# Substitutions in a nanobody designed against an Enterococcus head-tail connector protein

Target, the head-tail connector protein: MTIEELKNYLRIDTKSDDSLLEMLRLSAEAYILGAVDNQEQAKLDARFKLAVALLVGSWYESRSNESASTSEIPFGVQSIITQLRGV

Starting binder, a 124-residue nanobody: QVQLVESGGGLVQAGGSLTLSCVASGRTSSNYTMGWFRQAPGKEREFVAAIYWGFDFPNYADSVKGRFTISRDDAKNTVYLQMNSLKPEETAVYYCAANDRIATYVGADSFDYWGQGTQVTVSS

Modelled complex:
């Protein structure tokens, strides 16, 4: 997934956070792929992009530690990971 | 601006089924999150189900998993909520909701556009 796709999914209009977003994207990809059996097949699945966008969006919004929702896993990410294990 | 119109509400007996529809207009991208909330008298508006439009991927509240199905028809800009095995406590006004991004949080305050609601009444 490109940074531009990710910014479109999340409606992020600034360039000032592009380095942060790239780091978060790589971290989210590693998190998801660490939980699946077939990483190459999982990367090809459209649900992989959705899971990455949900994680990055959650981490990006909670980077200040002031949000009450920072301790919550984005709704549906675990379900996507479970489905990706079956690919 | 996105406009949302619900339909399909009504009276149904416990254990019965009902399908709600929500037609969206004014949508500008496929990065929509659309969903359903419900509000019983005297209670807070409660998340029921959502769909990430561009991915055709649903999410459900735990209380409805296995009984409710959310789906979309891209050609009609319509989201559906199939409700099976309905219970009397699911009597509420059901609201269609949308935003124009992938919603990372499915609380009511993360949705920008709302329909007027459709009444669902489940009798014993």

The site is largely helical. Target Leu50, Leu54 and Ile80 offer hydrophobic surface, with Tyr9 and Phe75 nearby and polar groups supplied by Arg11, Arg47, Glu61 and Gln83. Every structure and outcome here comes from computational prediction, not from an assay.

Residues are numbered sequentially along each chain, without an antibody numbering scheme. Each mutant is made in the binder and compared with the current lead, initially the starting design.

1. Binder Phe57 rests against target Arg47, Leu50, Ile80 and Gln83, and binder Asn59 against target Phe75. Binder Ile102 touches target Tyr9, Leu50 and Leu54, and forms a backbone-to-backbone hydrogen bond with Tyr9. Would you expect F57I+N59T+I102F to destabilise the complex? Yes, it is predicted to be less stable. No reliable pose emerges, and the three substitutions cannot be judged separately.

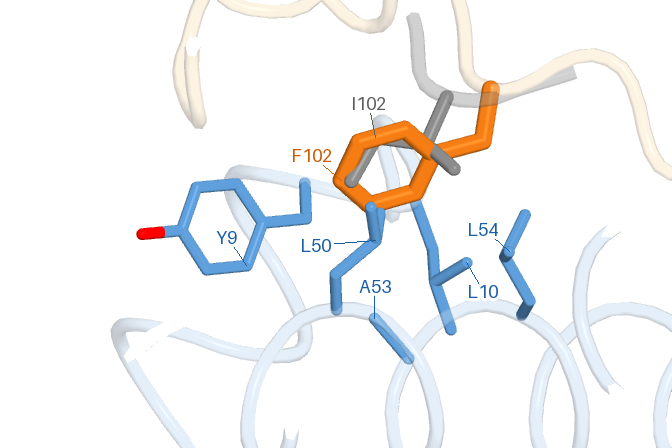
I102F near target Tyr9, Leu50 and Leu54, with the old side chain gray, the new one orange and target residues blue. In every panel, a dashed line is a polar contact in that particular model; the text goes by what most predictions agree on, which may be fewer bonds.

2. Binder Asn31 touches target Tyr9, and binder Val106 touches target Phe75. True or false: N31W+V106I would boost affinity. False; predicted affinity falls. The binder's placement becomes uncertain, so whether the added bulk causes crowding is unclear.

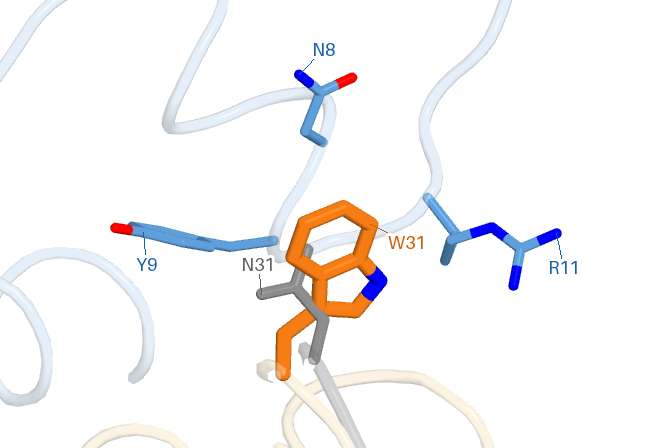
N31W near target Asn8, Tyr9 and Arg11.

3. Binder Tyr32, in CDR1, has no consistent contact with the target. Is Y32Q predicted to improve on the current lead? No, they are roughly equal. Glutamine makes no lasting contact either, which probably explains the indifference, and the lead stays.

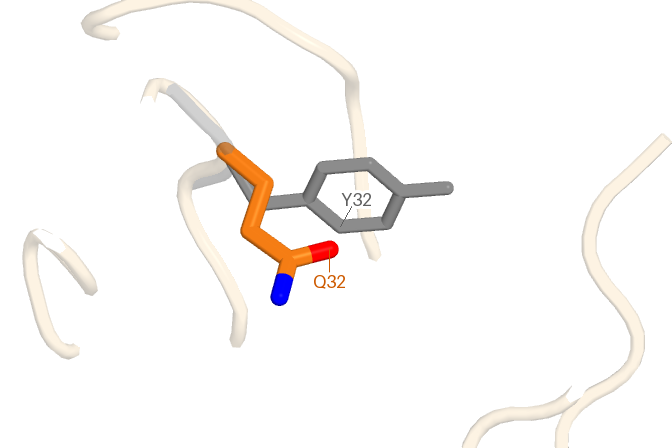
Y32Q, with no target residue close enough to draw.

4. Binder Asp100, in CDR3, lies against target Arg11 and forms a salt bridge with it. Would you expect D100N to destabilise the complex? Yes, the model suggests so, and it finds no dependable pose. Asparagine keeps the shape but drops the charge, so an acid near Arg11 probably helps.

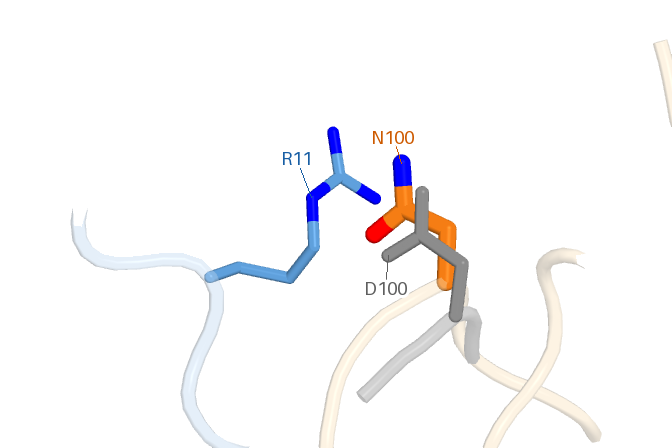
D100N laid onto the earlier pose, beside target Arg11.

5. Binder Tyr52 covers target Leu50 and Leu54, binder Arg101 meets target Leu10 and Arg11, and binder Val106 meets target Phe75. True or false: Y52F+R101K+V106I would raise affinity. False; computed affinity drops. Each substitution is conservative, yet together they leave the pose unresolved and the cause unknown.

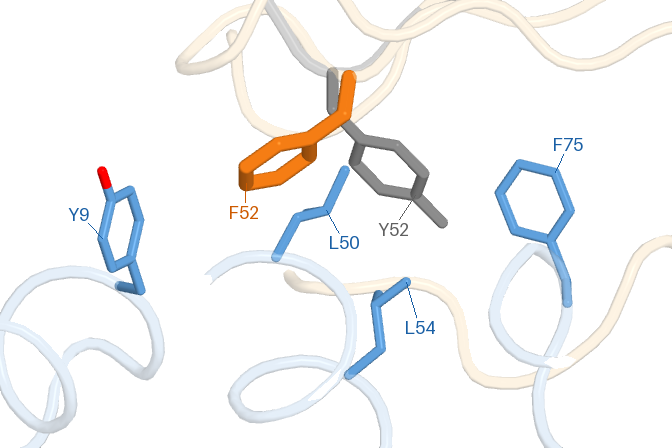
Y52F near target Leu50, Leu54 and Phe75.

6. Binder Tyr52 sits on the target's leucines, and binder Asp100 pairs with target Arg11. Is Y52R+D100L predicted to be an improvement? No, it is a step backward, with no trustworthy pose. Placing a charge on hydrophobic surface and removing an acid beside arginine could each be costly.

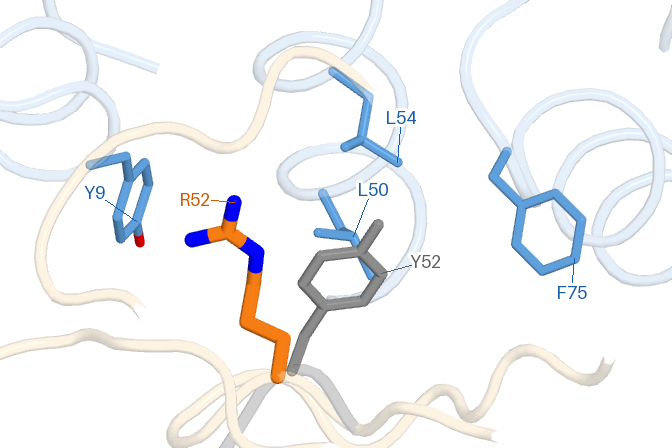
Y52R laid onto the earlier pose, near target Leu50 and Leu54.

7. Binder Phe57 lies among target Arg47, Leu50, Ile80 and Gln83, while binder Tyr105 has no regular partner. Would you expect F57R+Y105F to weaken the complex? Yes, predicted stability declines. The pose is uncertain, but an arginine at 57 might be repelled by target Arg47.

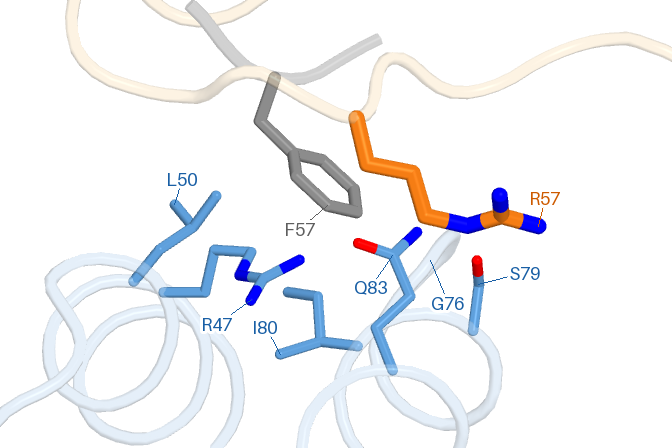
F57R laid onto the earlier pose, near target Arg47, Leu50, Ile80 and Gln83.

8. Binder Asn31 touches target Tyr9, and binder Phe57 spans target Leu50 and Ile80. True or false: N31V+F57Q would strengthen binding. False; binding is predicted to weaken, and the model cannot place the binder reliably. Losing the ring is a plausible cause, though N31V may contribute.

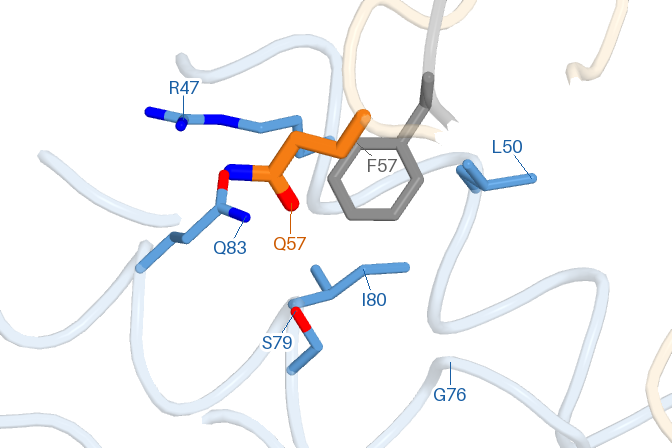
F57Q laid onto the earlier pose, near target Leu50, Ile80 and Gln83.

9. Binder Gly54, in CDR2, makes no persistent contact, while binder Ile102 meets target Tyr9, Leu50 and Leu54. Is G54E+I102L predicted to beat the current lead? Yes, and it becomes the lead. Glu54 lies against target Tyr9 and hydrogen-bonds to it. Leu102 keeps isoleucine's contacts, including the backbone bond, while binder Thr104 leaves target Leu54. The extra hold on Tyr9 may explain the gain, but neither substitution is tested alone.

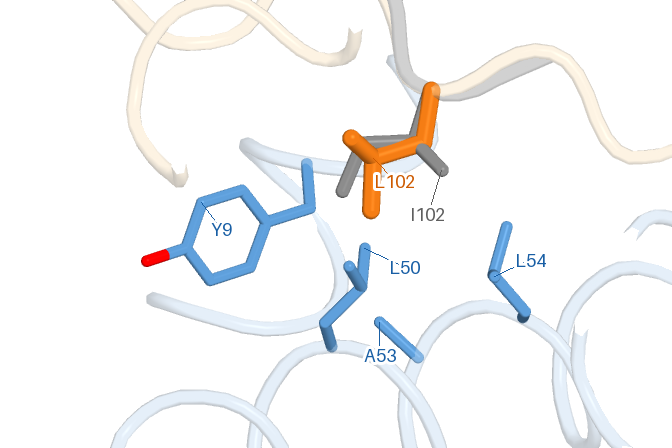
I102L near target Tyr9, Leu50, Ala53 and Leu54.

10. Binder Tyr52 now touches target Leu50, Leu54 and Phe75. Binder Ala103 grazes the latter two, and binder Thr28 has no consistent contact. Would you expect T28N+Y52G+A103N to destabilise the complex? Yes, the predicted loss is large, and no credible pose remains. Glycine probably leaves a hole where the ring was, although the other substitutions may add to the damage.

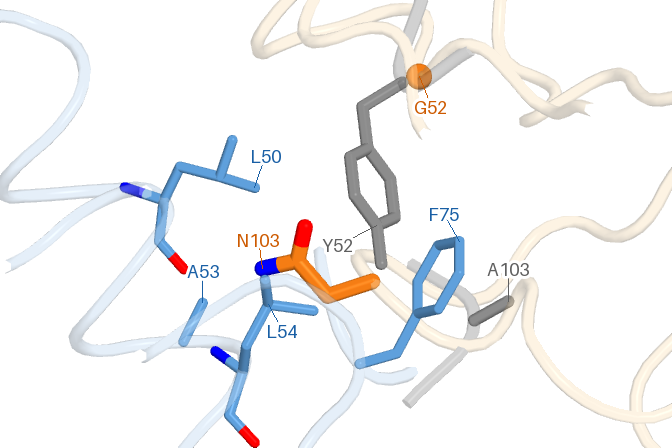
Y52G+A103N laid onto the earlier pose, near target Leu50, Leu54 and Phe75.

11. Binder Tyr52 and Phe57 share target Leu50, while binder Thr28 has no regular partner. True or false: T28S+Y52F+F57W would boost affinity. False; modelled affinity falls sharply and the pose is unresolved. Tryptophan may be too large, or the hydroxyl at 52 may matter; this mutant cannot tell us which.

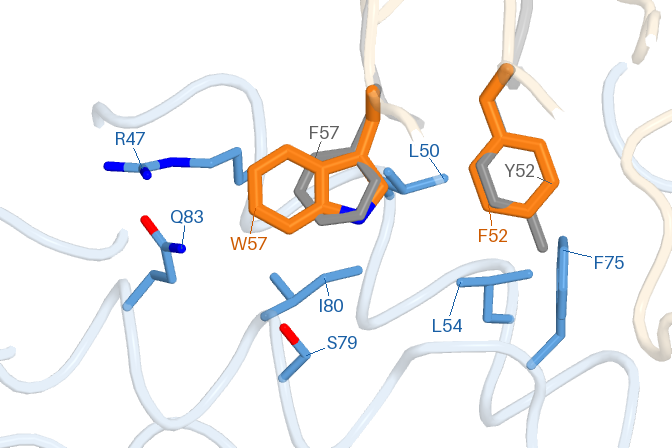
F57W+Y52F near target Arg47, Leu50, Leu54 and Ile80.

12. Binder Phe57 touches target Arg47, Leu50, Ile80 and Gln83, and binder Asp100 forms a salt bridge with target Arg11. Is F57Y+D100E predicted to be an improvement? Yes, and both substitutions carry forward. Tyr57 keeps the ring's contacts and adds a hydrogen bond to target Gln83, a plausible source of the gain, though not an isolated one. Glu100 trades the salt bridge for a hydrogen bond to Arg11 involving the backbone. The bridge itself thus seems dispensable, even if the charge may still help.

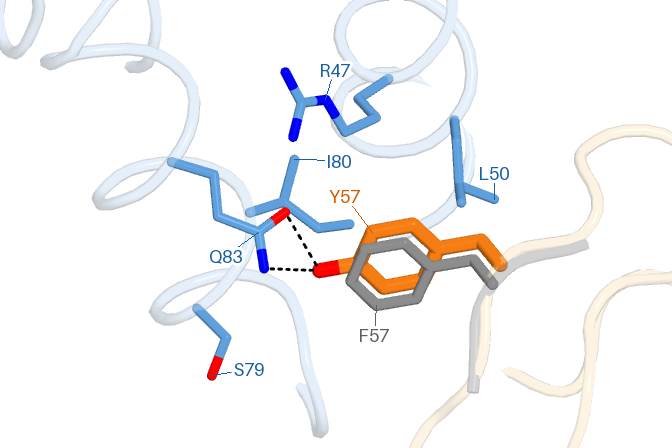
F57Y near target Arg47, Leu50, Ile80 and Gln83.

13. Binder Tyr52 covers target Leu50 and Leu54. Would you expect Y52N to destabilise the complex? Yes, severely, according to the prediction. Asn52 only brushes target Phe75, and binder Phe47 loses its contact with that residue. Binder Leu102, Thr104 and Tyr105 gain contacts with target Ala53, Phe75 and Glu72, respectively, but these do not compensate. A short polar side chain apparently cannot replace the ring over the leucines.

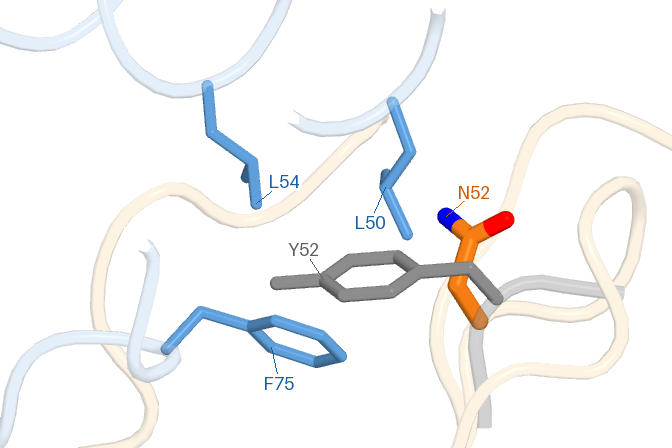
Y52N near target Leu50, Leu54 and Phe75.

14. Binder Tyr57 touches target Arg47, Leu50 and Ile80 and hydrogen-bonds to Gln83, while binder Val106 meets target Phe75. True or false: Y57M+V106F would raise affinity. False; predicted affinity goes down. Met57 retains only Leu50, and Phe106 holds no lasting contact. Flexible methionine seems a poor substitute for the broad ring.

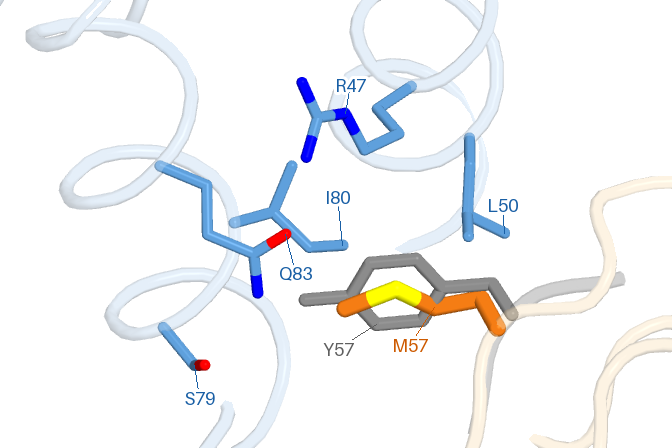
Y57M near target Arg47, Leu50, Ile80 and Gln83.

15. Binder Val106, in CDR3, rests on target Phe75. Is V106F alone predicted to improve on the current lead? Yes, and it takes over as lead. Phe106 has no consistent target contact, so the contacts do not explain the gain. The result does point to Y57M as the cause of the previous loss.

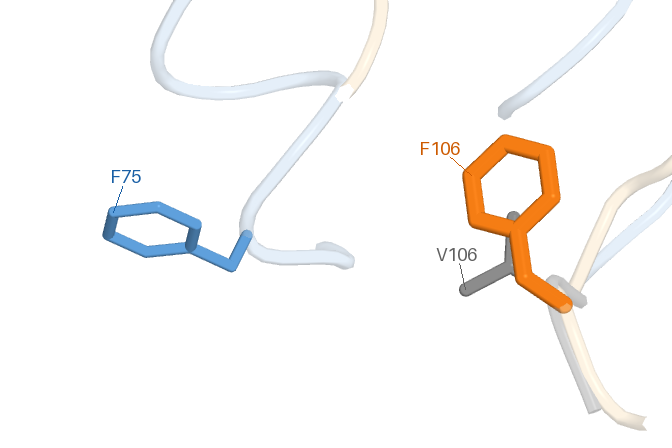
V106F near target Phe75.

16. Binder Asn31 touches target Tyr9, binder Tyr57 hydrogen-bonds to target Gln83, and binder Tyr105 grazes target Glu61. Would you expect N31T+Y57F+Y105R to weaken the complex? Yes, computed stability falls. Thr31 loses Tyr9, and Phe57 keeps its packing but lacks the hydrogen bond. Arg105 gains a salt bridge with Glu61, which apparently does not offset those losses.

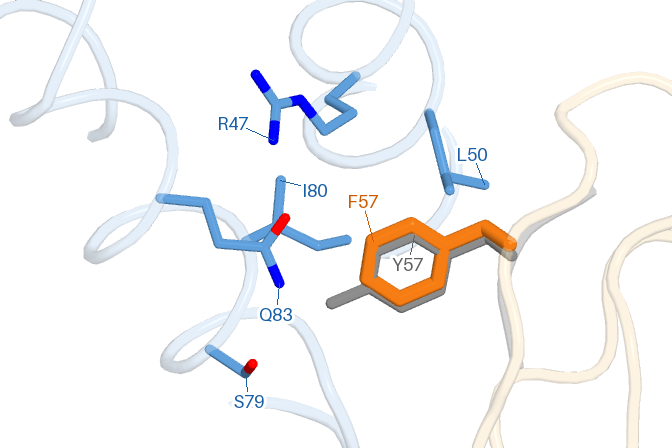
Y57F near target Arg47, Leu50, Ile80 and Gln83.

17. Binder Phe55 lies against target Tyr9 and Leu50, and binder Tyr57 bonds to target Gln83. True or false: F55A+Y57F would strengthen binding. False; predicted binding is far weaker, with no reliable pose. Since the previous mutant kept its pose with Y57F, removing the ring at 55 is the likelier main cause.

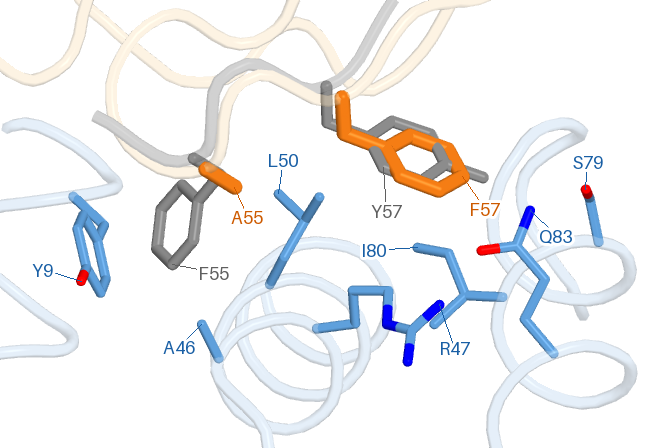
Y57F+F55A near target Tyr9, Leu50, Ile80 and Gln83.

18. Binder Tyr32, Pro58 and Asn99 all lack consistent target contacts. Is Y32Q+P58T+N99A predicted to be an improvement? Yes, and all three are kept. Gln32 now touches target Tyr9 as binder Asn31 lets go, and binder Arg101 gains a salt bridge with target Glu61. Thr58 and Ala99 still have no regular partners. The loops may have adjusted, but Y32Q was neutral in the starting design and no single substitution can be credited.

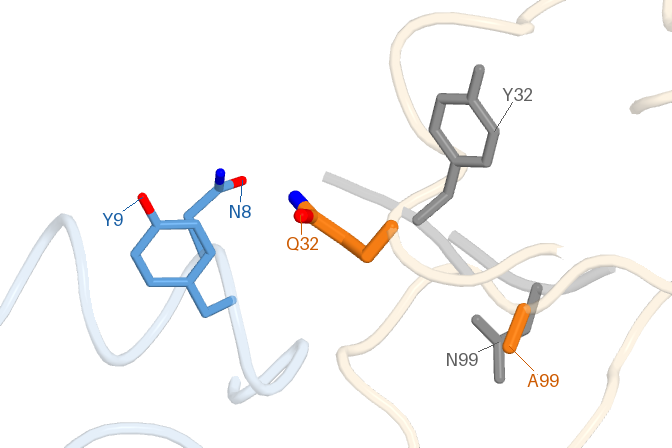
Y32Q+N99A near target Asn8 and Tyr9.

19. Binder Tyr57 touches target Arg47, Leu50, Ile80 and Gln83, hydrogen-bonding to the last. Would you expect Y57L to destabilise the complex? Yes, by a wide margin in the prediction. Leu57 keeps the first three contacts but loses Gln83 entirely. New contacts from binder Gln32 to the backbone of target Asn8, and from binder Phe55 to target Ala46, do not make up for it. Hydrophobicity alone seems insufficient without tyrosine's reach and hydroxyl.

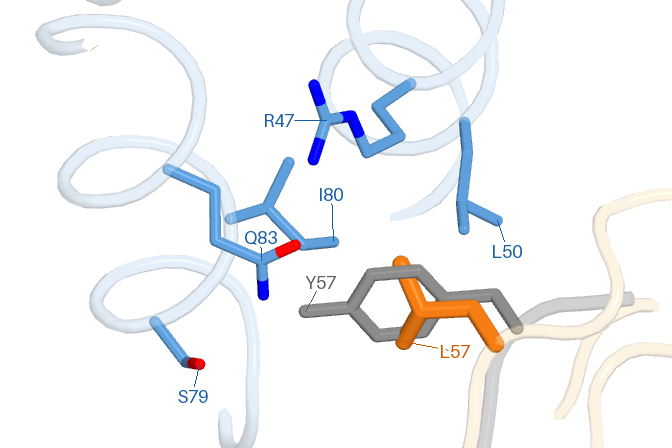
Y57L near target Arg47, Leu50, Ile80 and Gln83.

The best design is mutant 18, which carries Y32Q+G54E+F57Y+P58T+N99A+D100E+I102L+V106F. It is predicted to be far better than the start, and its interface is modelled with confidence.

Final sequence: QVQLVESGGGLVQAGGSLTLSCVASGRTSSNQTMGWFRQAPGKEREFVAAIYWEFDYTNYADSVKGRFTISRDDAKNTVYLQMNSLKPEETAVYYCAAAERLATYFGADSFDYWGQGTQVTVSS

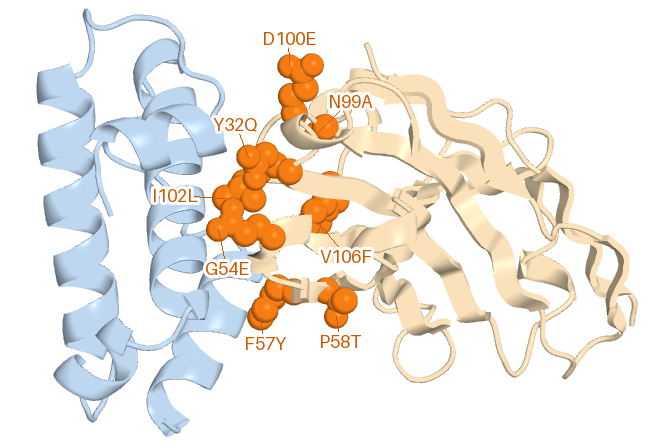
The final complex, with the target pale blue, the binder pale orange and side chains that differ from the start as orange spheres.

The predictions favor aromatic CDR2 side chains around target Leu50. Binder Tyr52 covers target Leu50 and Leu54, binder Phe55 links target Tyr9, Lys49 and Leu50, and binder Tyr57 spans target Arg47, Leu50 and Ile80 while hydrogen-bonding to Gln83.

Around target Tyr9, they favor polar Gln32 and Glu54 in the binder, together with aliphatic Leu102 and its backbone hydrogen bond. Near target Arg11 they favor an acid at binder position 100, while binder Arg101 and Thr104 offer a positive charge and a hydroxyl to target Glu61. Phenylalanine is preferred to valine at binder position 106, for reasons the contacts do not reveal.

The predictions argue against shrinking the binder's rings at 52 and probably 55, replacing Tyr57 with leucine or methionine, or neutralising position 100. New contacts elsewhere do not appear to repay the loss of either tyrosine.